# Redesigning a minibinder against a fungal Nudix hydrolase domain

A phenylalanine set among aspartates was the most distinctive residue of this site. It lay on a strand of the target, a Nudix hydrolase domain-containing protein from leotiomyceta, and the site also took in a helical stretch bearing arginine, lysine and proline. The binder was a 67-residue minibinder with two helices.

Target sequence: MMSTIQANTLSRPKYDKMSRMGTMGILVADGKVLLIHRRLKTRTIRIDGPPDSWSFPGGGLDEDETPEQAIVREMKEEIGLDVKIKTVGDEPVWGETDDFLEDDQWRCFFFVLELVDPEQKPKIMEPRKHVGLKWMEWKEMWAMISDDMAGKHKDDGSSERMRFFPSMKNMVGRYPKRSDPVCLEKRL

Starting binder: SALALLLNYYSKHLEGIQRIARRRIQRAADEGRNEDGREERRIRAEAARYIRELLRDFAERLRELFA

Predicted complex (target, then binder):
Amino acid sequence: MMSTIQANTLSRPKYDKMSRMGTMGILVADGKVLLIHRRLKTRTIRIDGPPDSWSFPGGGLDEDETPEQAIVREMKEEIGLDVKIKTVGDEPVWGETDDFLEDDQWRCFFFVLELVDPEQKPKIMEPRKHVGLKWMEWKEMWAMISDDMAGKHKDDGSSERMRFFPSMKNMVGRYPKRSDPVCLEKRL
Amino acid sequence: SALALLLNYYSKHLEGIQRIARRRIQRAADEGRNEDGREERRIRAEAARYIRELLRDFAERLRELFA
């Protein structure tokens, strides 16, 4: 526990001072990953990205936080879960993407996560910001993100369509070989 | 295709770096923080570093794709 990724030396961004940092948590349980549905933005929040979209849970860093500390805090704040980071291929950071929001470049750090206690159940802790939770199989999620990127949505008689936050699309764009869920267990 | 995804990602991100640099230069000028051009030179140098890193990252992702 104390010998793990809690060391703060990993937090240095790859790019110099133009970047802000954000986090995304790939929580794996029972062979599925957890997605969170963002509420339509109102006049009180002016952040780039689609206001009605799905993403992994996560957020920005607080003052003096490492990305590892931030994702653990965000999982508790957003969905009420105590989690730990799973090292994949000797690295605590599973992946990184760059997002461009307004005048800022954001470096988004992705972490594979496990529940500390597997009996925990996710809850929407910030209903002003989030409206739903969904467990999905990795390959299904990947295909749906890819369809969203291509401007394609399934016409299967369902009225529900999933749109994805830019960080999700950037993940698929930067790591096209990670459509195979083995990427959550081993560095490919 | 996977190559098309990589090309789109890196092309979009190159454009993003350049756009952000231009906007930051303009903001510095509007706020009087670039009277001798020093702030502009700093912003352009930072953007150039990001572009070099982006291209190295792209080359690495291409190598992984075709390994």
């Amino acid at each position: 526990m104390m010998s793990t990724i809690q060391a703060n030396t990993l937090s240095r961004p790859k790019y110099d001072k133009m970047s802000r940092m954000g986090t995304m948590g790939i929580l794996v349980a029972d062979g599925k990953v957890l997605l969170i549905h963002r509420r339509l933005k109102t006049r009180t929040i002016r952040i780039d990205g689609p206001p009605d979209s799905w993403s992994f849970p996560g957020g920005g860093l607080d003052e003096d936080e490492t990305p590892e500390q931030a994702i653990v805090r965000e999982m508790k704040e957003e969905i009420g879960l105590d989690v730990k980071i799973k090292t994949v291929g000797d690295e605590p950071v599973w992946g990184e993407t760059d997002d461009f929001l307004e005048d800022d470049q954001w470096r988004c750090f992705f972490f594979v996560l496990e529940l500390v206690d597997p009996e925990q159940k996710p809850k929407i802790m910030e209903p002003r910001k989030h409206v739903g939770l969904k467990w999905m199989e990795w390959k299904e999620m990947w295909a749906m993100i890819s369809d969203d990127m291509a401007g394609k949505h399934k016409d299967d008689g369902s009225s529900e369509r999933m749109r994805f936050f830019p960080s999700m699309k950037n993940m698929v764009g930067r790591y096209p070989k990670r459509s195979d869920p083995v990427c959550l267990e081993k560095r490919l | 295709s996977a190559l098309a995804l990589l090309l789109n990602y890196y092309s979009k991100h190159l454009e993003g770096i350049q756009r952000i640099a231009r906007r930051r230069i303009q903001r510095a000028a509007d706020e009087g923080r670039n009277e001798d051009g020093r702030e502009e030179r700093r912003i352009r140098a930072e953007a150039a570093r990001y572009i070099r890193e982006l291209l190295r990252d792209f080359a690495e992702r291409l190598r992984e794709l075709f390994a």

Every structure and every conclusion about binding here was computed, not measured. Each mutant was built from and compared with the parent sequence, meaning the best design up to that point. Edits always refer to the binder.

## 1. L5V

L5V was predicted to leave binding about the same, and the parent sequence stayed. On the first helix, binder L5 had only grazed target M149, V172, G173 and P176, whereas the shorter valine rested against G173. Binder Y9 also lost its hydrogen bond to the backbone of target D98. The small changes may have offset each other.

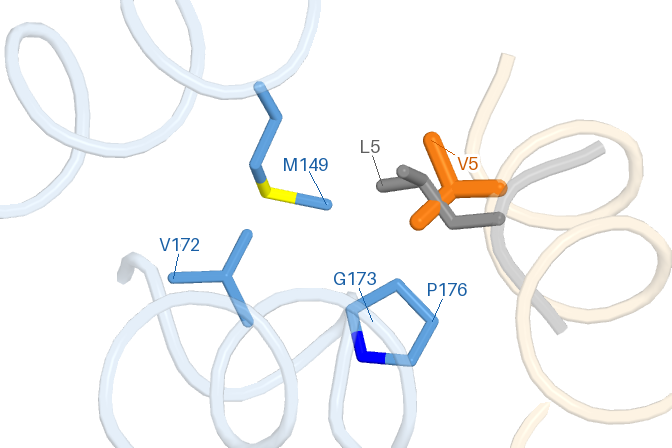
L5V beside target M149, V172, G173 and P176, with the old side chain in gray, the new one in orange and target residues in blue. Dashes in these pictures mark polar contacts in a single prediction; the text counts only contacts that most of the models share.

## 2. L6F

L6F was predicted to boost binding greatly and was carried forward. The leucine, on the first helix, had lain against target R174 and P176, and the phenylalanine concentrated on P176. Aromatic rings stack well against proline, which plausibly explained the gain.

The surroundings shifted too. Binder L5 settled against target S146 and M149, and binder R19 hydrogen-bonded to the backbone of target F100. Binder A2, I20 and R23 lost their packing with target P176, Q105 and D103, respectively.

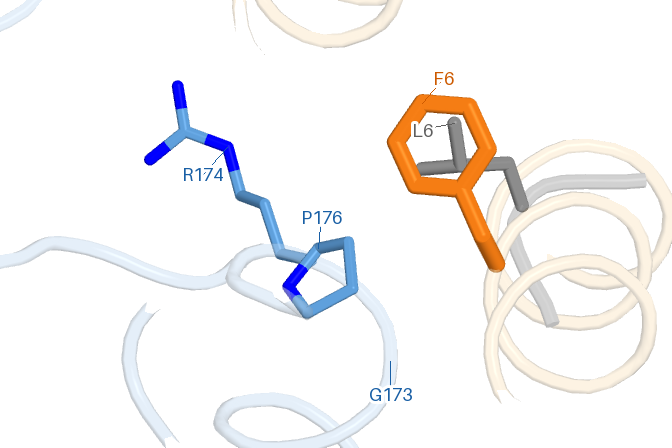
L6F with target G173, R174 and P176.

## 3. H13F

With H13F, the binder was less likely to bind, by the model, and the edit was dropped. Midway along the first helix, binder H13 had pressed against target D98 and F100 and hydrogen-bonded to the D98 backbone. Phenylalanine kept both neighbours but could not form that bond. Binder R19 lost its bond to the target F100 backbone, while binder R23 regained target D103. The larger ring may have fitted poorly so close to the strand.

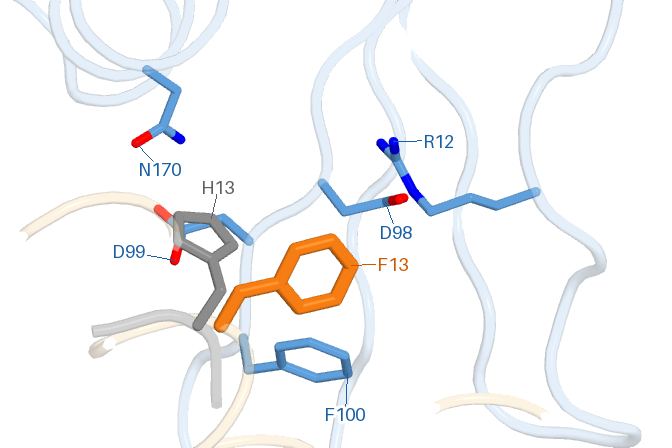
H13F among target R12, D98, D99, F100 and N170.

## 4. Y10F+R24M+E64K+L65I

The predicted effect of Y10F+R24M+E64K+L65I was strongly negative, and the parent sequence was kept. The mutant could not be placed reliably on the target, so only the old contacts offered clues.

On the first helix, binder Y10 had brushed target R174, and binder R24 had made a salt bridge with target D104 and a hydrogen bond to the D103 backbone. On the second, the backbone of binder E64 had bonded to target K177, and binder L65 had touched target P176. Methionine could not replace the arginine's polar interactions, and a new lysine near K177 might have been repelled, but no single edit could be blamed.

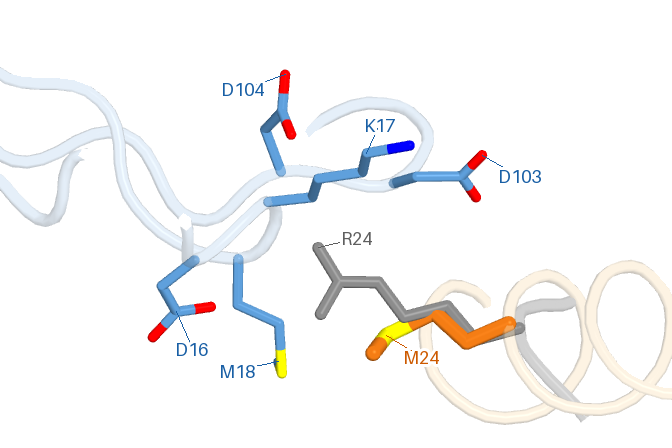
R24M, overlaid on the parent sequence's pose, with target D16, K17, M18, D103 and D104.

## 5. H13V

H13V outperformed the parent sequence in silico and replaced it. Valine kept the histidine's packing against target D98 and F100 without the backbone hydrogen bond. Binder Y50, on the second helix, now leaned against D98 and hydrogen-bonded to it. Binder I17 and R19 lost their contacts with target F100, and binder R27 its salt bridge with target D103.

Since valine and phenylalanine both gave up the histidine's bond, that loss alone could not explain mutant 3. Size seemed the likelier factor, with a compact side chain perhaps letting Y50 approach the strand.

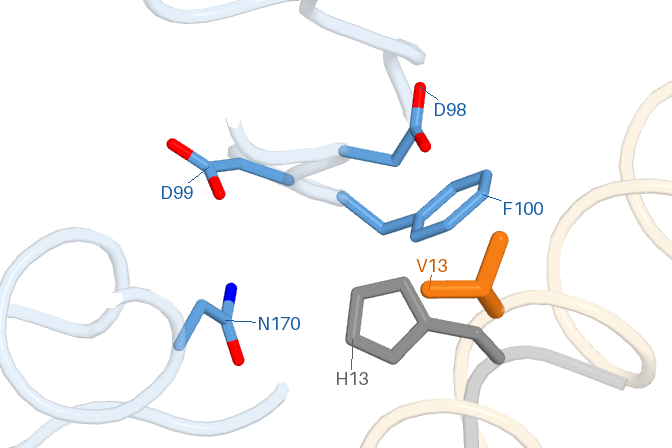
H13V with target D98, D99, F100 and N170.

## 6. I17V+E53F

I17V+E53F made no appreciable difference in silico, and neither edit was kept. Binder I17 had been in light contact with target M18, F100 and Q105, and valine still skimmed the last two. On the second helix, binder E53 had hardly reached target K14, whereas phenylalanine lay against target R12 and P13. Binder R61 gained packing with target R174, but binder Y50 lost its packing and hydrogen bond with target Q105. Gains and losses may have cancelled.

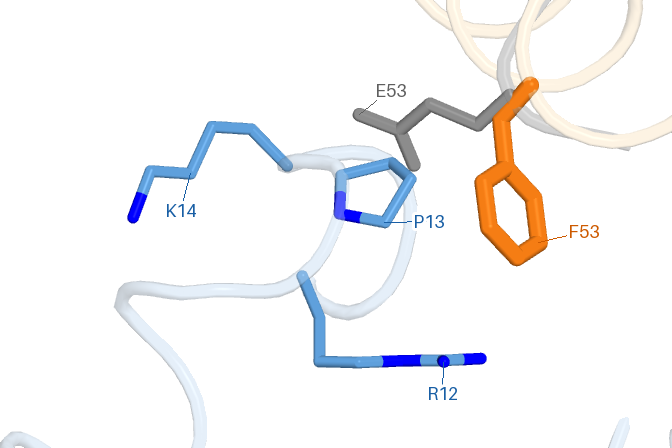
E53F next to target R12, P13 and K14.

## 7. Y9G

Y9G was predicted to impair binding severely and was discarded. The tyrosine had spanned two parts of the site, lying along target N170, G173 and R174 in the helix while hydrogen-bonding to the backbone of D98 in the strand. Glycine made no lasting contact.

Binder F6 and Y10 closed in on target R174, binder R61 moved away from it, and binder E64 formed a salt bridge with target R178. These adjustments apparently could not make up for the missing ring. Glycine may also have weakened the binder's helix.

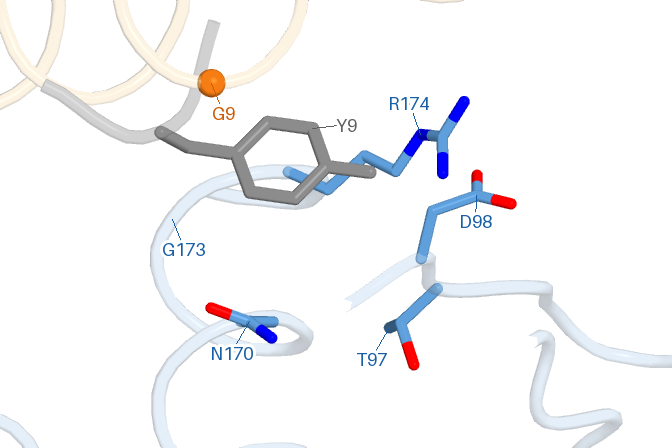
Y9G with target T97, D98, N170, G173 and R174.

## 8. D57Q

D57Q underperformed in silico, so the aspartate stayed. From the second helix, binder D57 had formed a salt bridge with target R174. Glutamine still hydrogen-bonded to that arginine, and binder Y50 picked up contact with target Y15. The loss therefore suggested that the negative charge mattered, and that a neutral polar partner was not enough.

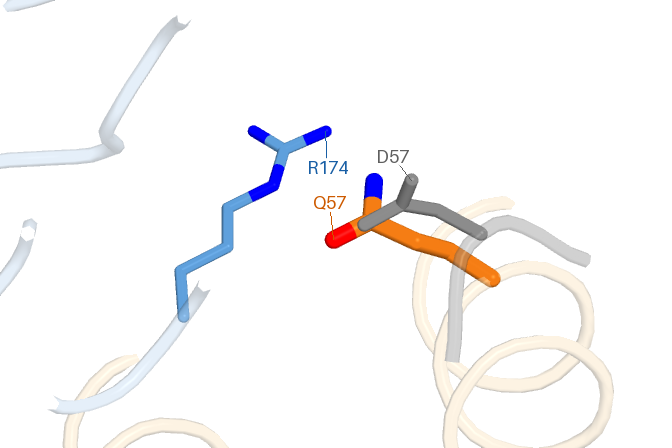
D57Q facing target R174.

## 9. A2K+E64D

A2K+E64D was predicted to improve binding, and both edits entered the parent sequence. Near the start of the first helix, binder A2 had scarcely met target P176, while lysine, with its long aliphatic stem, lay against the proline. At binder position 64, aspartate kept the glutamate's backbone hydrogen bond to target K177. The visible change was at position 2, but neither edit was tried alone, so the credit remained shared.

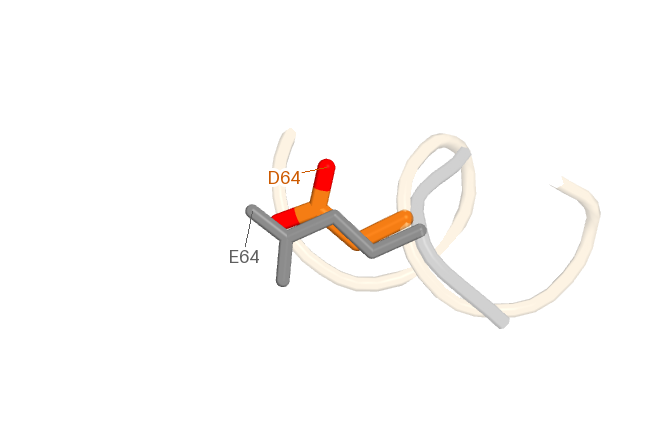
E64D, with no target residue near enough to be drawn.

## 10. E15P

E15P was predicted to diminish binding and was not kept. Neither residue at this first-helix position made lasting contact with the target. Elsewhere, binder Y9 gained a hydrogen bond to target D98, and binder I17 gained packing with target F100 and Q105, so the contacts did not explain the decline. Proline lacks the amide hydrogen used in helical bonding and might have strained the helix in this sequence.

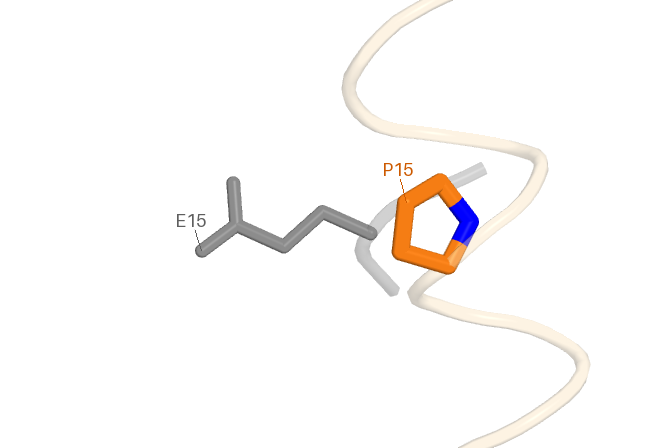
E15P, with no target residue within drawing range.

## 11. K12R

The predicted effect of K12R was neutral, and the lysine was retained. Binder K12, on the first helix, had only lightly touched target N170, whereas arginine hydrogen-bonded to it. Such a bond competes with water, which may be why it brought no clear benefit.

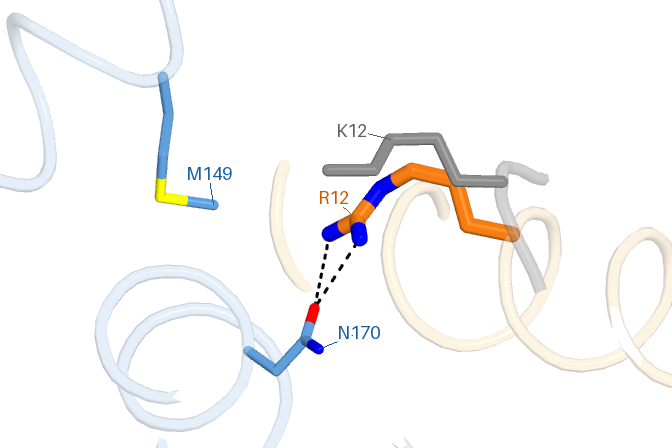
K12R near target M149 and N170.

## 12. A67K

A67K left the binder about as likely to bind, by the model, and the parent sequence stood. Alanine and lysine at the binder's last position both hydrogen-bonded to target K177 through the backbone. That interaction would not be expected to depend much on the side chain.

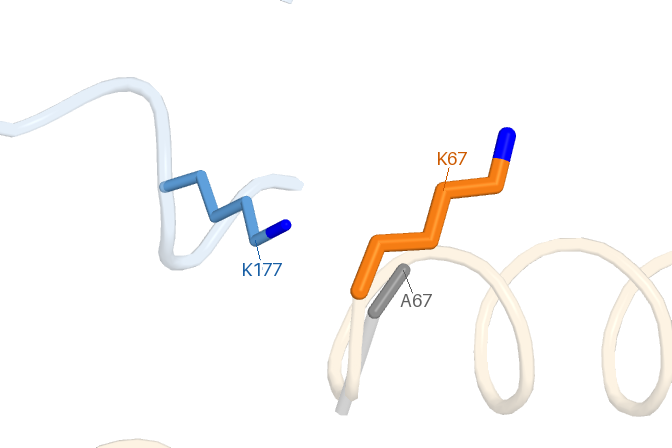
A67K beside target K177.

## 13. V13F

V13F underperformed by a wide margin in silico, so valine remained. Like valine, phenylalanine contacted target D98 and F100. The mutant even added a hydrogen bond from binder K2 to target S179, a salt bridge from binder K12 to target D99, and packing between binder I17 and target F100. The contacts alone did not account for the drop, but phenylalanine had now fared poorly here twice, consistent with a space too tight for it.

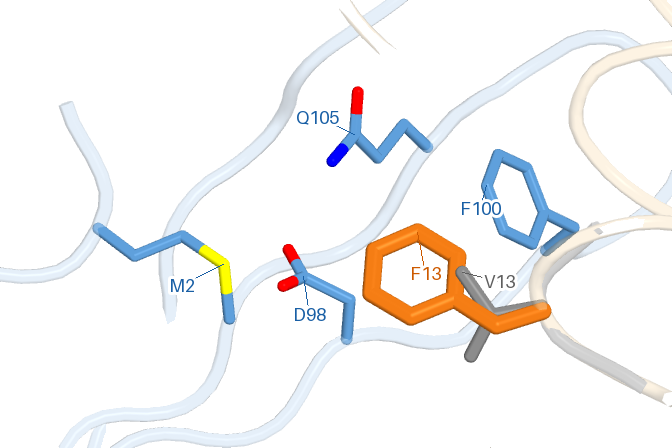
V13F with target M2, D98, F100 and Q105.

## 14. R61Y

R61Y made the binder much less likely to bind, by the model, and was dropped. On the second helix, binder R61 had rested against target Y175, close to the like charges of target R174 and R178. Tyrosine kept the Y175 contact and removed the apparent repulsion. Binder K2 gained a hydrogen bond to target S179, but binder A67 lost its backbone bond to target K177. The rigid ring may have displaced the binder's tail, although the contacts did little to explain so large a loss.

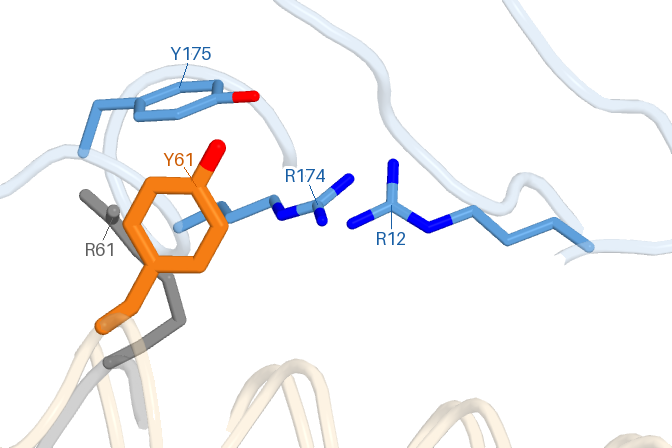
R61Y among target R12, R174 and Y175.

## 15. E15P+I43W+E60K+D64I

For E15P+I43W+E60K+D64I the predicted effect was positive, and all four edits were adopted. On the second helix, binder I43 had made no lasting contact, but tryptophan reached target M18, whose flexible, sulfur-containing side chain suits an aromatic partner. Binder positions 15 and 60 stayed clear of the target. Binder I64 only grazed target K177, losing the backbone bond that D64 had made.

Binder K2 also gained a hydrogen bond to target S179, binder Y9 gained one to target D98, and binder I17 met target Q105. The tryptophan was a plausible contributor, but no mutant isolated it. E15P had been unfavorable alone, so it was either outweighed here or better tolerated in the new context.

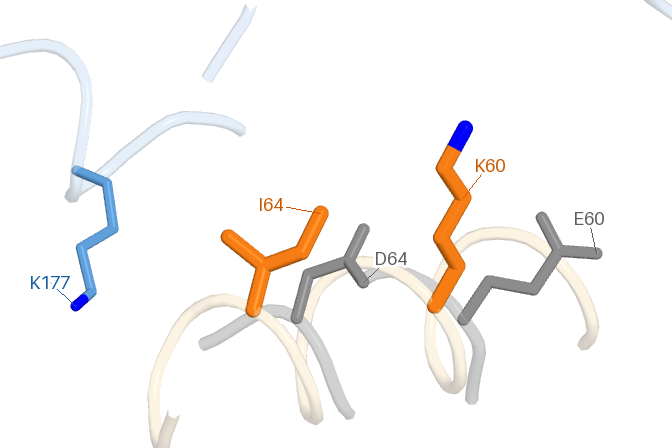
D64I and E60K, shown with target K177.

## The resulting design

Mutant 15 was the best design overall, carrying A2K+L6F+H13V+E15P+I43W+E60K+E64I relative to the start. It was predicted to bind far better than the starting binder, and its interface was modelled with confidence.

Final binder: SKLALFLNYYSKVLPGIQRIARRRIQRAADEGRNEDGREERRWRAEAARYIRELLRDFAKRLRILFA

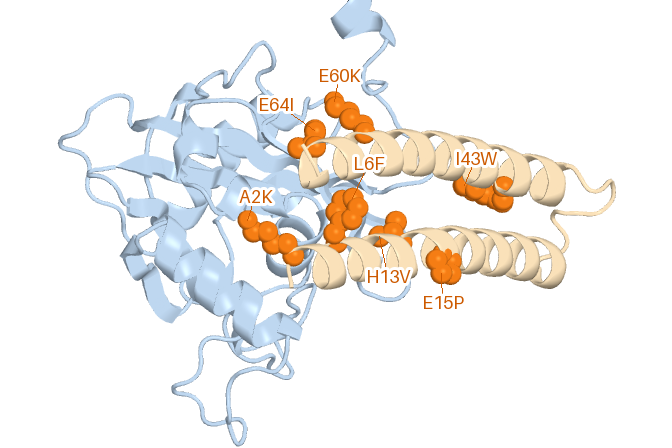
The final complex, with the target in pale blue, the binder in pale orange and the side chains that differ from the start as orange spheres.

## What the target wanted from a binder

At the target's helical stretch, the predictions favored phenylalanine at binder position 6 against target P176, and tyrosine at 9 linking target N170, G173 and R174 to D98. Against target D98 and F100, they favored a compact valine at binder position 13. On the second helix, they preferred a negative charge at 57 for target R174, and arginine over tyrosine at 61, despite the positive charges nearby.

Other features of the final model were not tested singly. Binder K2 lay against target P176, binder I20 and W43 covered target M18, and binder Y50 hydrogen-bonded to target S19, D98, Q105 and R107. Binder R23, R24 and R49 paired with target D103, D104 and D16, respectively.

The predictions argued against glycine at binder position 9, phenylalanine at 13, glutamine at 57, tyrosine at 61, proline at 15 as a lone edit, and the combination Y10F+R24M+E64K+L65I. They were indifferent to the swaps tried at 5, 12 and 67. Overall, they favored side chains of fitting size and charge over simply adding contacts.